# Fitting an antibody to a Vagococcus DUF2187 protein

A phenylalanine stands out on a helical stretch of the target, a DUF2187 domain-containing protein from Vagococcus (the sequence may be a single domain of it). The binder is an antibody Fv. All structures and shifts in binding described here come from computation, not experiment.

Target sequence: MIGVNKDNVELGEKYNCKTSLLEREFSGTIIAKYENTCIVELLSCAFEDSQKALEYNNRFVIGFNDLA

Starting binder: VH: EVQLVESGGGLVQPGGSLRLSCAASGFTLRFMVIHWVRQAPGKGLEWVASIDAYDGDTSYADSVKGRFTISADTSKNTAYLQMNSLRAEDTAVYYCARSFRKNPFDPGYPPLDYWGQGTLVTVSS VL: DIQMTQSPSSLSASVGDRVTITCRASQSVSSYLAWYQQKPGKAPKLLIYSASKLYSGVPSRFSGSRSGTDFTLTISSLQPEDFATYYCQQGYSLPFTFGQGTKVEIK

Predicted starting complex, target first:
């Protein structure tokens, strides 16, 4: 099965996202994409991660393998 | 430093109107939910209204539906409560408070983690 | 609407005492229960969220627990700054509802 990659990920669409910077997965939208990563704007996450997400201005660099 | 500052309270006659403001600083309103919670003199806390500043979604307590309107202006980092057709029972200190946005995969809501100091609304003849 | 019933409505205690406040929901709220502290003339402050999780900066003498629809706030050793009114709040469904409050007074 072909996973998420640059060719099939869509700007503005919602994804479940993973990052080692937060404890749990979060919901986010793609605001920019590059060769191996994208910029995701966080829409919502677990409360425990919320203050840390604000410290990153609710934006994260996410590899395509960390999108679902 | 996270701050919420309410303003616009005062004395008003029954049937009158007031507009409360909740000015936010130390964080961007765009990613937050703003709540109004009121406390009548010597009484407990009553939730009044909420607005998700990201998508504009609003909710109201039954006691204020049709009379109060919550809004947000993210360019001014400020939320508002327009109160029309005021009644004596609306007399209270009005607090604004923030929460993070509801996670749609979560059955419940985040807590109210920062509160302003309140503004007094007195509705009296 | 989900009704939250706190008990006691007030209590008197001495510095160093263990204090327990209870809050009962009229139906299940899962663990979506918060506790707030309010001092006279001041806004409430968040203490506990998700029934038992300590909010950042809150002293470890505060703790929360859940048994079904019964929730408990415990202060293990009361300090002078803890004399205040405490409110529970369910955050499971709208409208958000608060308990009637518990005033903790100096003995």

Numbering runs sequentially along each chain. Binder residues are marked VH or VL, and unmarked residues are the target's. Each trial modifies the incumbent, the best design so far, and is compared with it.

## The binder's loops

Q: Trial 1 puts an aromatic ring into CDR-H3 with VH Arg101Phe. What follows?

A: The variant ranks worse and is dropped. Neither it nor the starting design can be placed reliably on the target, so contacts offer no explanation.

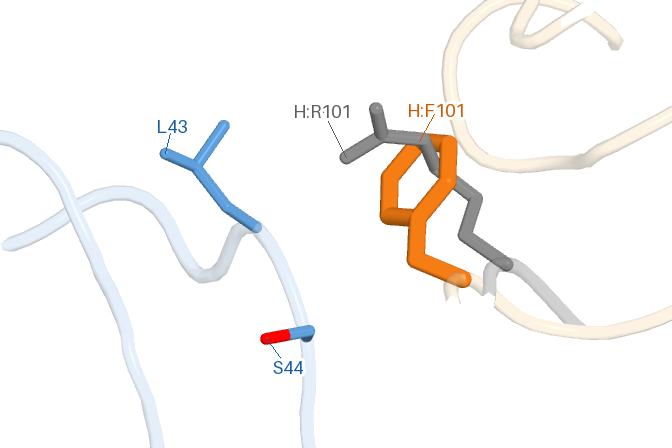
VH Arg101Phe with Leu43 and Ser44; in close-ups, old side chains are gray, new ones orange and target residues blue. These views use one predicted model apiece and draw its polar contacts as dashes; the discussion ignores those that don't recur across predictions.

Q: How does trial 2, VH Arg30His + VH Arg101Ile + VH Asn103Asp + VL Tyr49Arg, compare?

A: It ranks worse. The binding geometry remains uncertain, and no single change can be blamed. The starting design stays.

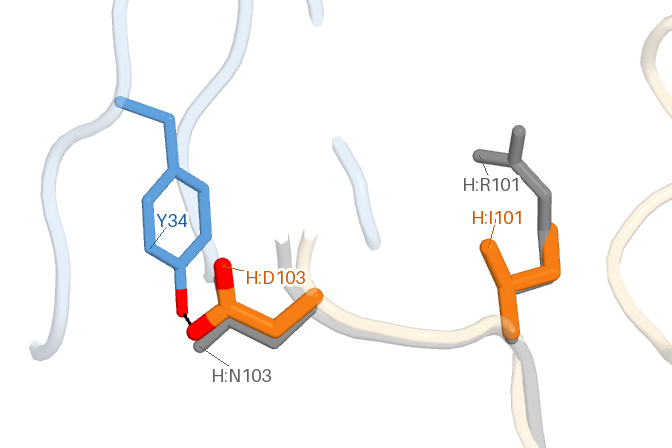
VH Asn103Asp + VH Arg101Ile with Tyr34, the old binder laid onto the new pose.

Q: Trial 3 makes VH Met32Leu in CDR-H1 + VH Asn103Phe in CDR-H3. What is the effect?

A: The pair is predicted to improve binding greatly, and both changes are kept. A defined pose appears, with VH Phe103 lying against Phe26, Ser44, Cys45 and Ala46, where strands meet a loop. A broad nonpolar ring plausibly covers this patch better than a small amide. VH Leu32 makes no consistent contact, though an indirect contribution remains possible.

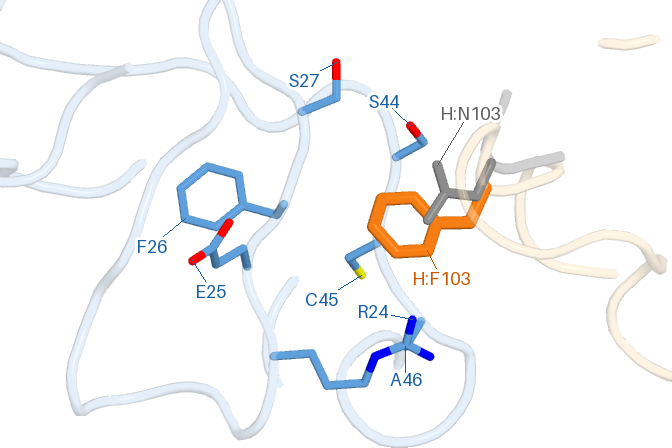
VH Asn103Phe with Phe26, Ser44, Cys45 and Ala46.

## Around Glu41 and Phe47

Q: What comes of trial 4, VH Phe31Tyr + VH Phe100Val?

A: The pair is predicted to impair binding and is discarded. VH Tyr31 keeps the old packing against Glu41 and Asn58 and adds hydrogen bonds to Glu41 and Arg59. In CDR-H3, VH Phe100 spans the helical residues Phe47, Ser50 and Leu54, whereas valine no longer reaches Leu54. That lost nonpolar contact may outweigh the new bonds, but the changes are not tested separately.

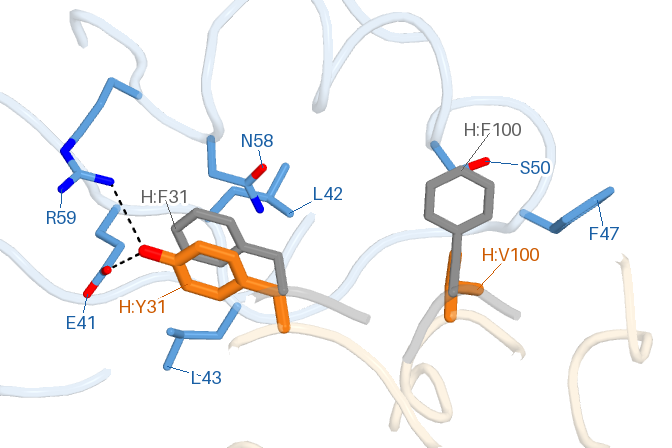
VH Phe31Tyr + VH Phe100Val with Glu41, Phe47, Ser50, Asn58 and Arg59.

Q: Trial 5 combines VH Tyr54Arg + VH Arg98Gly + VH Phe100Val + VH Pro110Asp. How does it fare?

A: It ranks far worse, with no dependable pose. In the incumbent, VH Tyr54 of CDR-H2 rests on Leu43, VH Arg98 hydrogen-bonds to Gln51, and VH Phe100 and VH Pro110 both meet Phe47. Placing charges beside nonpolar residues while shortening other side chains probably costs too much at once.

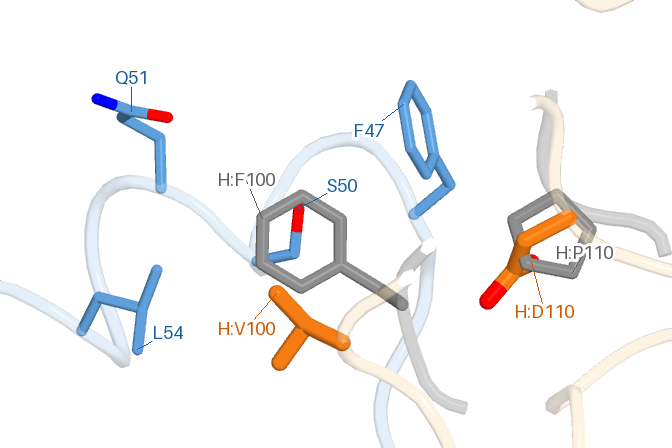
VH Phe100Val + VH Pro110Asp with Phe47, Ser50, Gln51 and Leu54.

Q: Trial 6 lengthens a CDR-H3 acid with VH Asp113Glu. What happens?

A: The ranking is about the same, so the incumbent stays. Either acid lies against Phe47, although VL Tyr55 loses its own contact with that ring in the variant. The extra methylene brings no evident advantage.

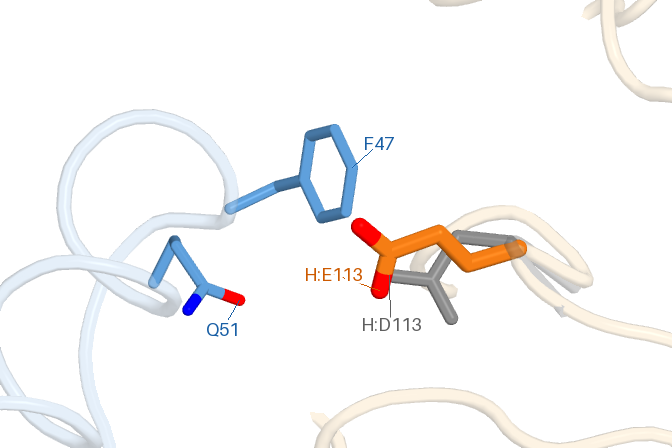
VH Asp113Glu with Phe47 and Gln51.

Q: And trial 7, VH Phe31Leu in CDR-H1?

A: This change is predicted to improve binding and joins the incumbent. Leucine sits against Glu41 and Asn58 just as phenylalanine does. The smaller side chain may fit more comfortably, but the unchanged partners leave the gain unexplained.

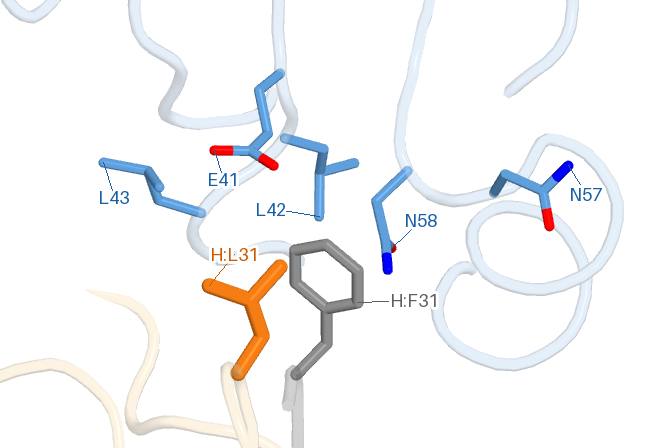
VH Phe31Leu with Glu41 and Asn58.

## The Leu43 strand and its neighbours

Q: Where does trial 8, VH Arg101Val + VL Tyr55Phe, rank?

A: It ranks far worse, and its position on the target becomes uncertain. VH Arg101 hydrogen-bonds to the backbone of Leu43, which a valine side chain cannot do. VL Tyr55, against Phe47 in CDR-L2, gives up only a hydroxyl. The arginine looks the likelier loss, though the trial does not isolate it.

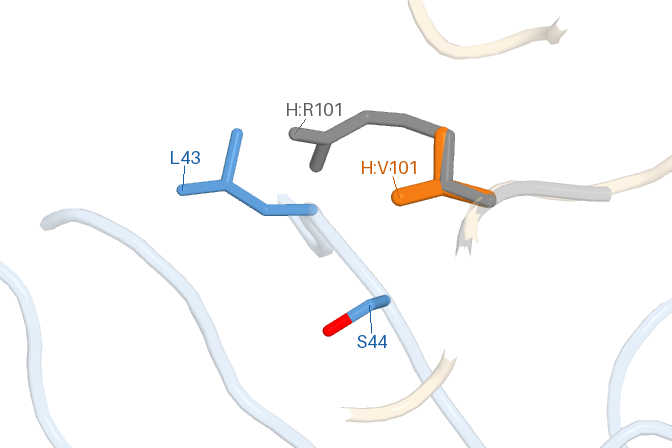
VH Arg101Val with Leu43 and Ser44.

Q: Trial 9 brings VH Tyr54Gln + VH Lys102His + VH Phe105Ala + VH Asp106Thr. With what result?

A: A large drop in binding is predicted, and no clear pose survives. In the incumbent, VH Tyr54 covers Leu43, VH Lys102 grazes Ser44, VH Phe105 leans on Asn16, and VH Asp106 forms a salt bridge with Arg24. Removing both rings and the acid's charge could explain the drop, in unknown shares.

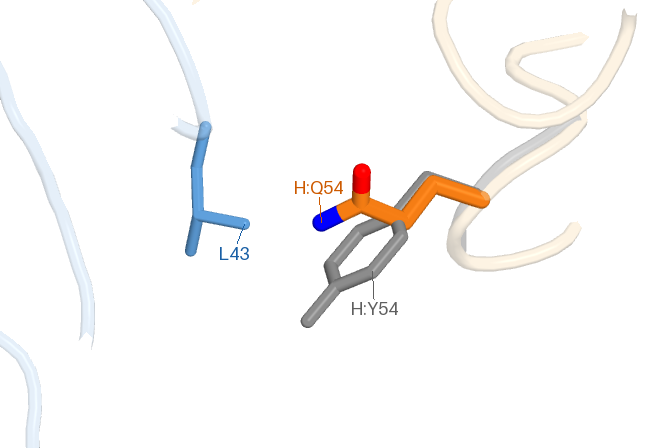
VH Tyr54Gln with Leu43, the variant laid onto the earlier design's pose.

Q: What does VH Phe103Ser do in trial 10?

A: It ranks far worse. Serine only brushes Ser44 and Cys45, leaving Phe26 and Ala46 behind, and VH Pro110 also comes away from Phe47. This lone change shows that the ring matters, probably both by covering its patch and by holding CDR-H3 in place.

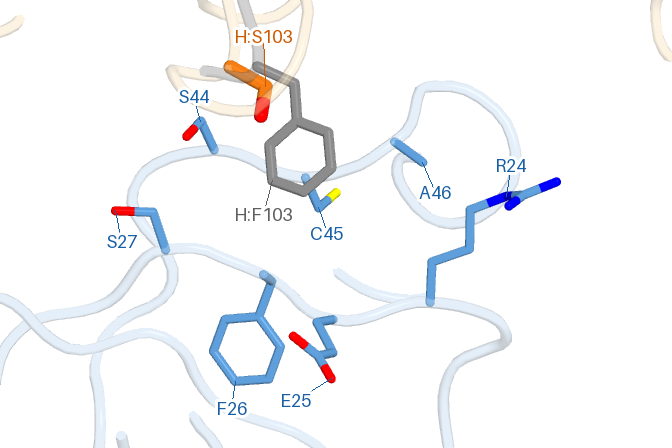
VH Phe103Ser with Phe26, Ser44, Cys45 and Ala46.

Q: Trial 11 tests VH Arg30Ile + VH Leu32Tyr + VH Tyr109His + VL Ser31Thr. What is the verdict?

A: The set is predicted to impair binding severely, and the model cannot settle on a pose. Of the replaced residues, only VH Arg30 consistently engages the target, through a salt bridge to Glu41 that isoleucine cannot make. It is the natural suspect, although the others could disturb loop shape.

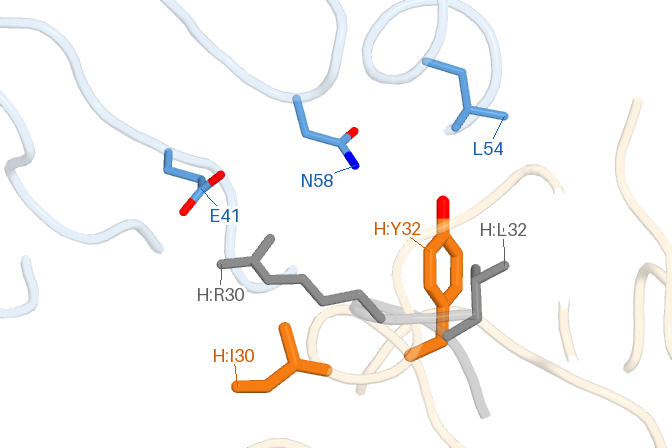
VH Arg30Ile + VH Leu32Tyr with Glu41, Leu54 and Asn58.

## The Phe47 helix and the Arg24 loop

Q: Trial 12 repeats VH Asp113Glu, now with VH Leu31 present. How does it compare?

A: Predicted binding is essentially unchanged, and the change is not kept. Both acids merely skim Phe47, whose ring offers no charge to pair with.

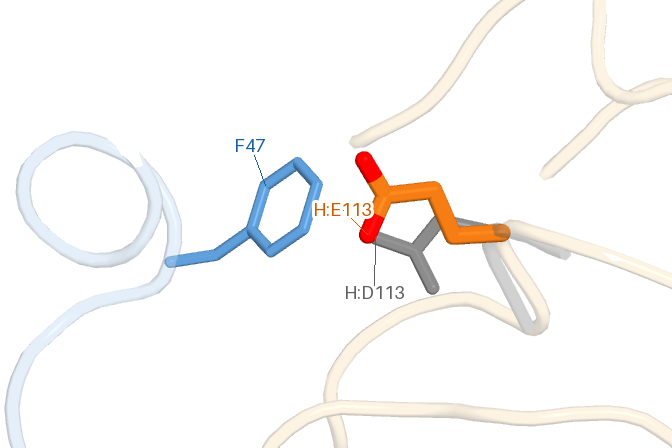
VH Asp113Glu with Phe47.

Q: What about trial 13, VH Pro104Ile + VH Phe105His + VH Asp113Glu + VL Tyr49Val?

A: It ranks better, and all four changes are carried forward. VH Ile104 keeps the proline's light touch on Ser44 and also reaches Ser27. VH His105 trades firm contact with Asn16 for glancing contact with Asn16 and Arg24. VH Glu113 now presses against Phe47, the framework residue VL Val49 meets that ring as the tyrosine did, and VH Pro110 loses its hold there.

These modest shifts do not clearly explain the gain. Since VH Asp113Glu is neutral alone, the benefit presumably needs at least one of its companions.

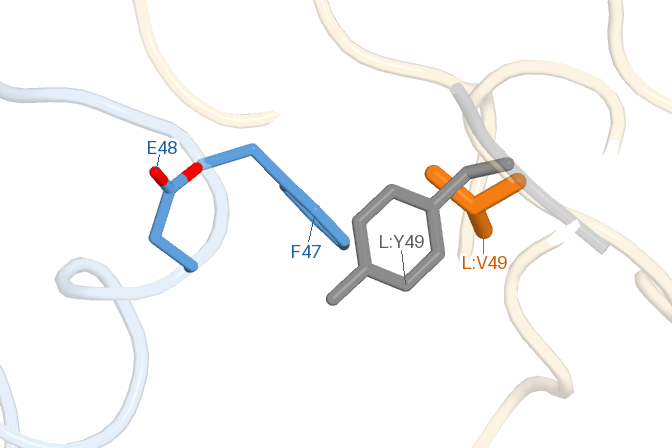
VL Tyr49Val with Phe47 and Glu48.

Q: Trial 14 swaps in close chemical relatives or other polar groups: VH Arg30Gln + VH Tyr54Phe + VH Phe103Tyr + VH Asp106Asn. What results?

A: The variant ranks far worse and lacks a trustworthy pose. Neutral amides cannot sustain the salt bridges to Glu41 and Arg24. The ring over Leu43 loses a hydroxyl, while VH Phe103, whose patch now includes Arg24, gains one that may not fit. Any of these could contribute.

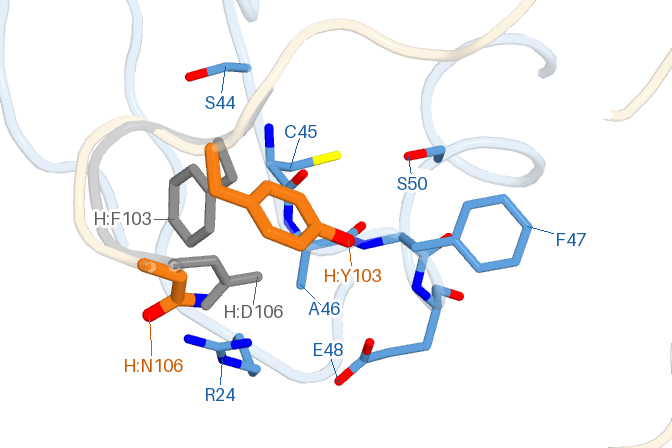
VH Phe103Tyr + VH Asp106Asn with Arg24, Ser44, Cys45 and Ala46, the variant laid onto the earlier design's pose.

Q: How does trial 15, VH Arg30Lys + VH Leu31Tyr + VH Phe103Ile + VH Glu113Met, turn out?

A: It is predicted to impair binding sharply, again without a reliable pose. Lysine keeps the charge facing Glu41 but alters its geometry, tyrosine restores bulk beside Asn58, and methionine replaces the acid against Phe47. Isoleucine is nonpolar but lacks the flat face of VH Phe103. Trial 10 makes that loss a plausible cause, though not a proven one.

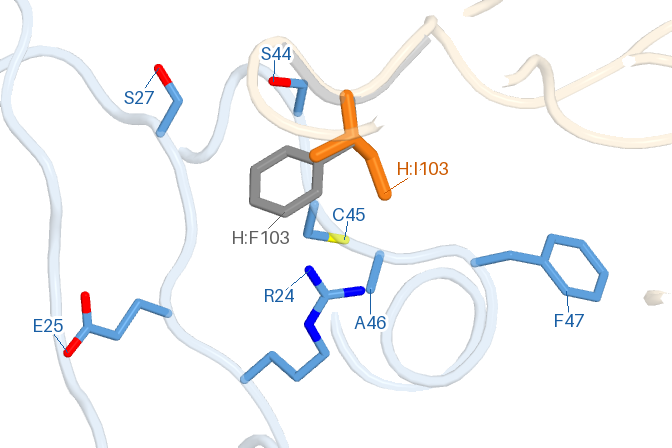
VH Phe103Ile with Arg24, Ser44, Cys45 and Ala46, the variant laid onto the earlier design's pose.

Q: Trial 16 makes VH Phe100Ser + VH Pro110Val. What is the outcome?

A: It ranks far worse. Serine gives up Phe47 and Leu54 and only just reaches Ser50. VH Val110 meets Phe47 more fully than the proline does, apparently without making up the loss. VH Arg30 also ends up near the like-charged Arg59. As in trial 4, shrinking VH Phe100 uncovers the helix.

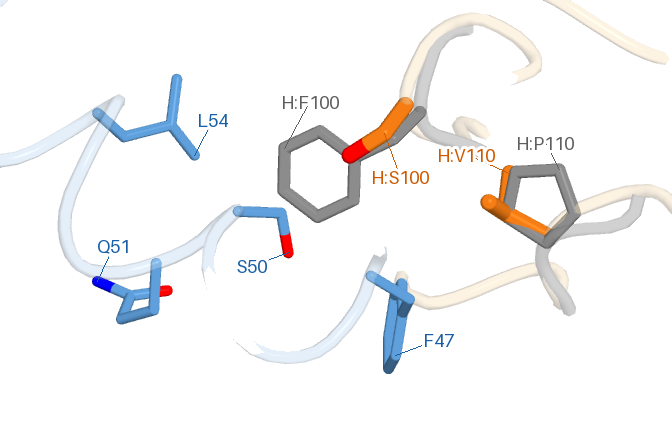
VH Phe100Ser + VH Pro110Val with Phe47, Ser50 and Leu54.

## The whole interface

The best design comes from trial 13 and ranks far better than the start, with moderate confidence in its predicted interface. It carries VH Phe31Leu + VH Met32Leu + VH Asn103Phe + VH Pro104Ile + VH Phe105His + VH Asp113Glu + VL Tyr49Val.

Final binder: VH: EVQLVESGGGLVQPGGSLRLSCAASGFTLRLLVIHWVRQAPGKGLEWVASIDAYDGDTSYADSVKGRFTISADTSKNTAYLQMNSLRAEDTAVYYCARSFRKFIHDPGYPPLEYWGQGTLVTVSS VL: DIQMTQSPSSLSASVGDRVTITCRASQSVSSYLAWYQQKPGKAPKLLIVSASKLYSGVPSRFSGSRSGTDFTLTISSLQPEDFATYYCQQGYSLPFTFGQGTKVEIK

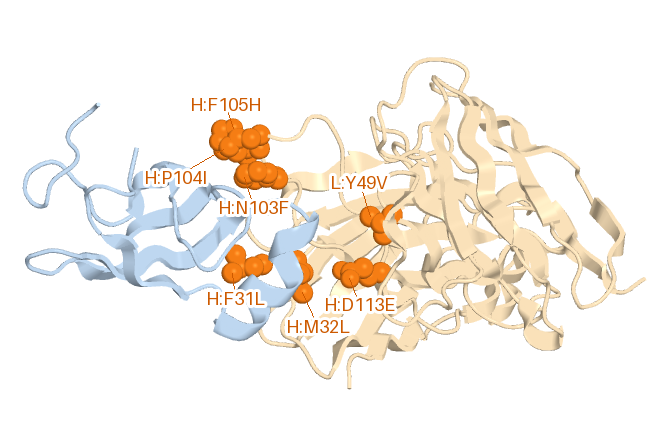
The final complex, with the target pale blue, the binder pale orange and side chains that differ from the start as orange spheres.

The predictions favor two phenylalanines in CDR-H3. VH Phe103, the best supported, covers Arg24, Phe26 and Ser44 through Ala46. VH Phe100 spans Phe47, Ser50 and Leu54, with VH Pro111, VH Glu113 and VL Val49 also gathered around Phe47. Beside Glu41 and Asn58, VH Leu31 is preferred to phenylalanine.

On evidence mostly from combined changes, they also favor keeping VH Arg30 opposite Glu41, VH Asp106 opposite Arg24, VH Tyr54 on Leu43 and VH Arg101 bonded to the Leu43 backbone. They argue against shrinking either phenylalanine, neutralizing the salt bridges, or giving up nonpolar coverage in the hope that extra hydrogen bonds will repay it.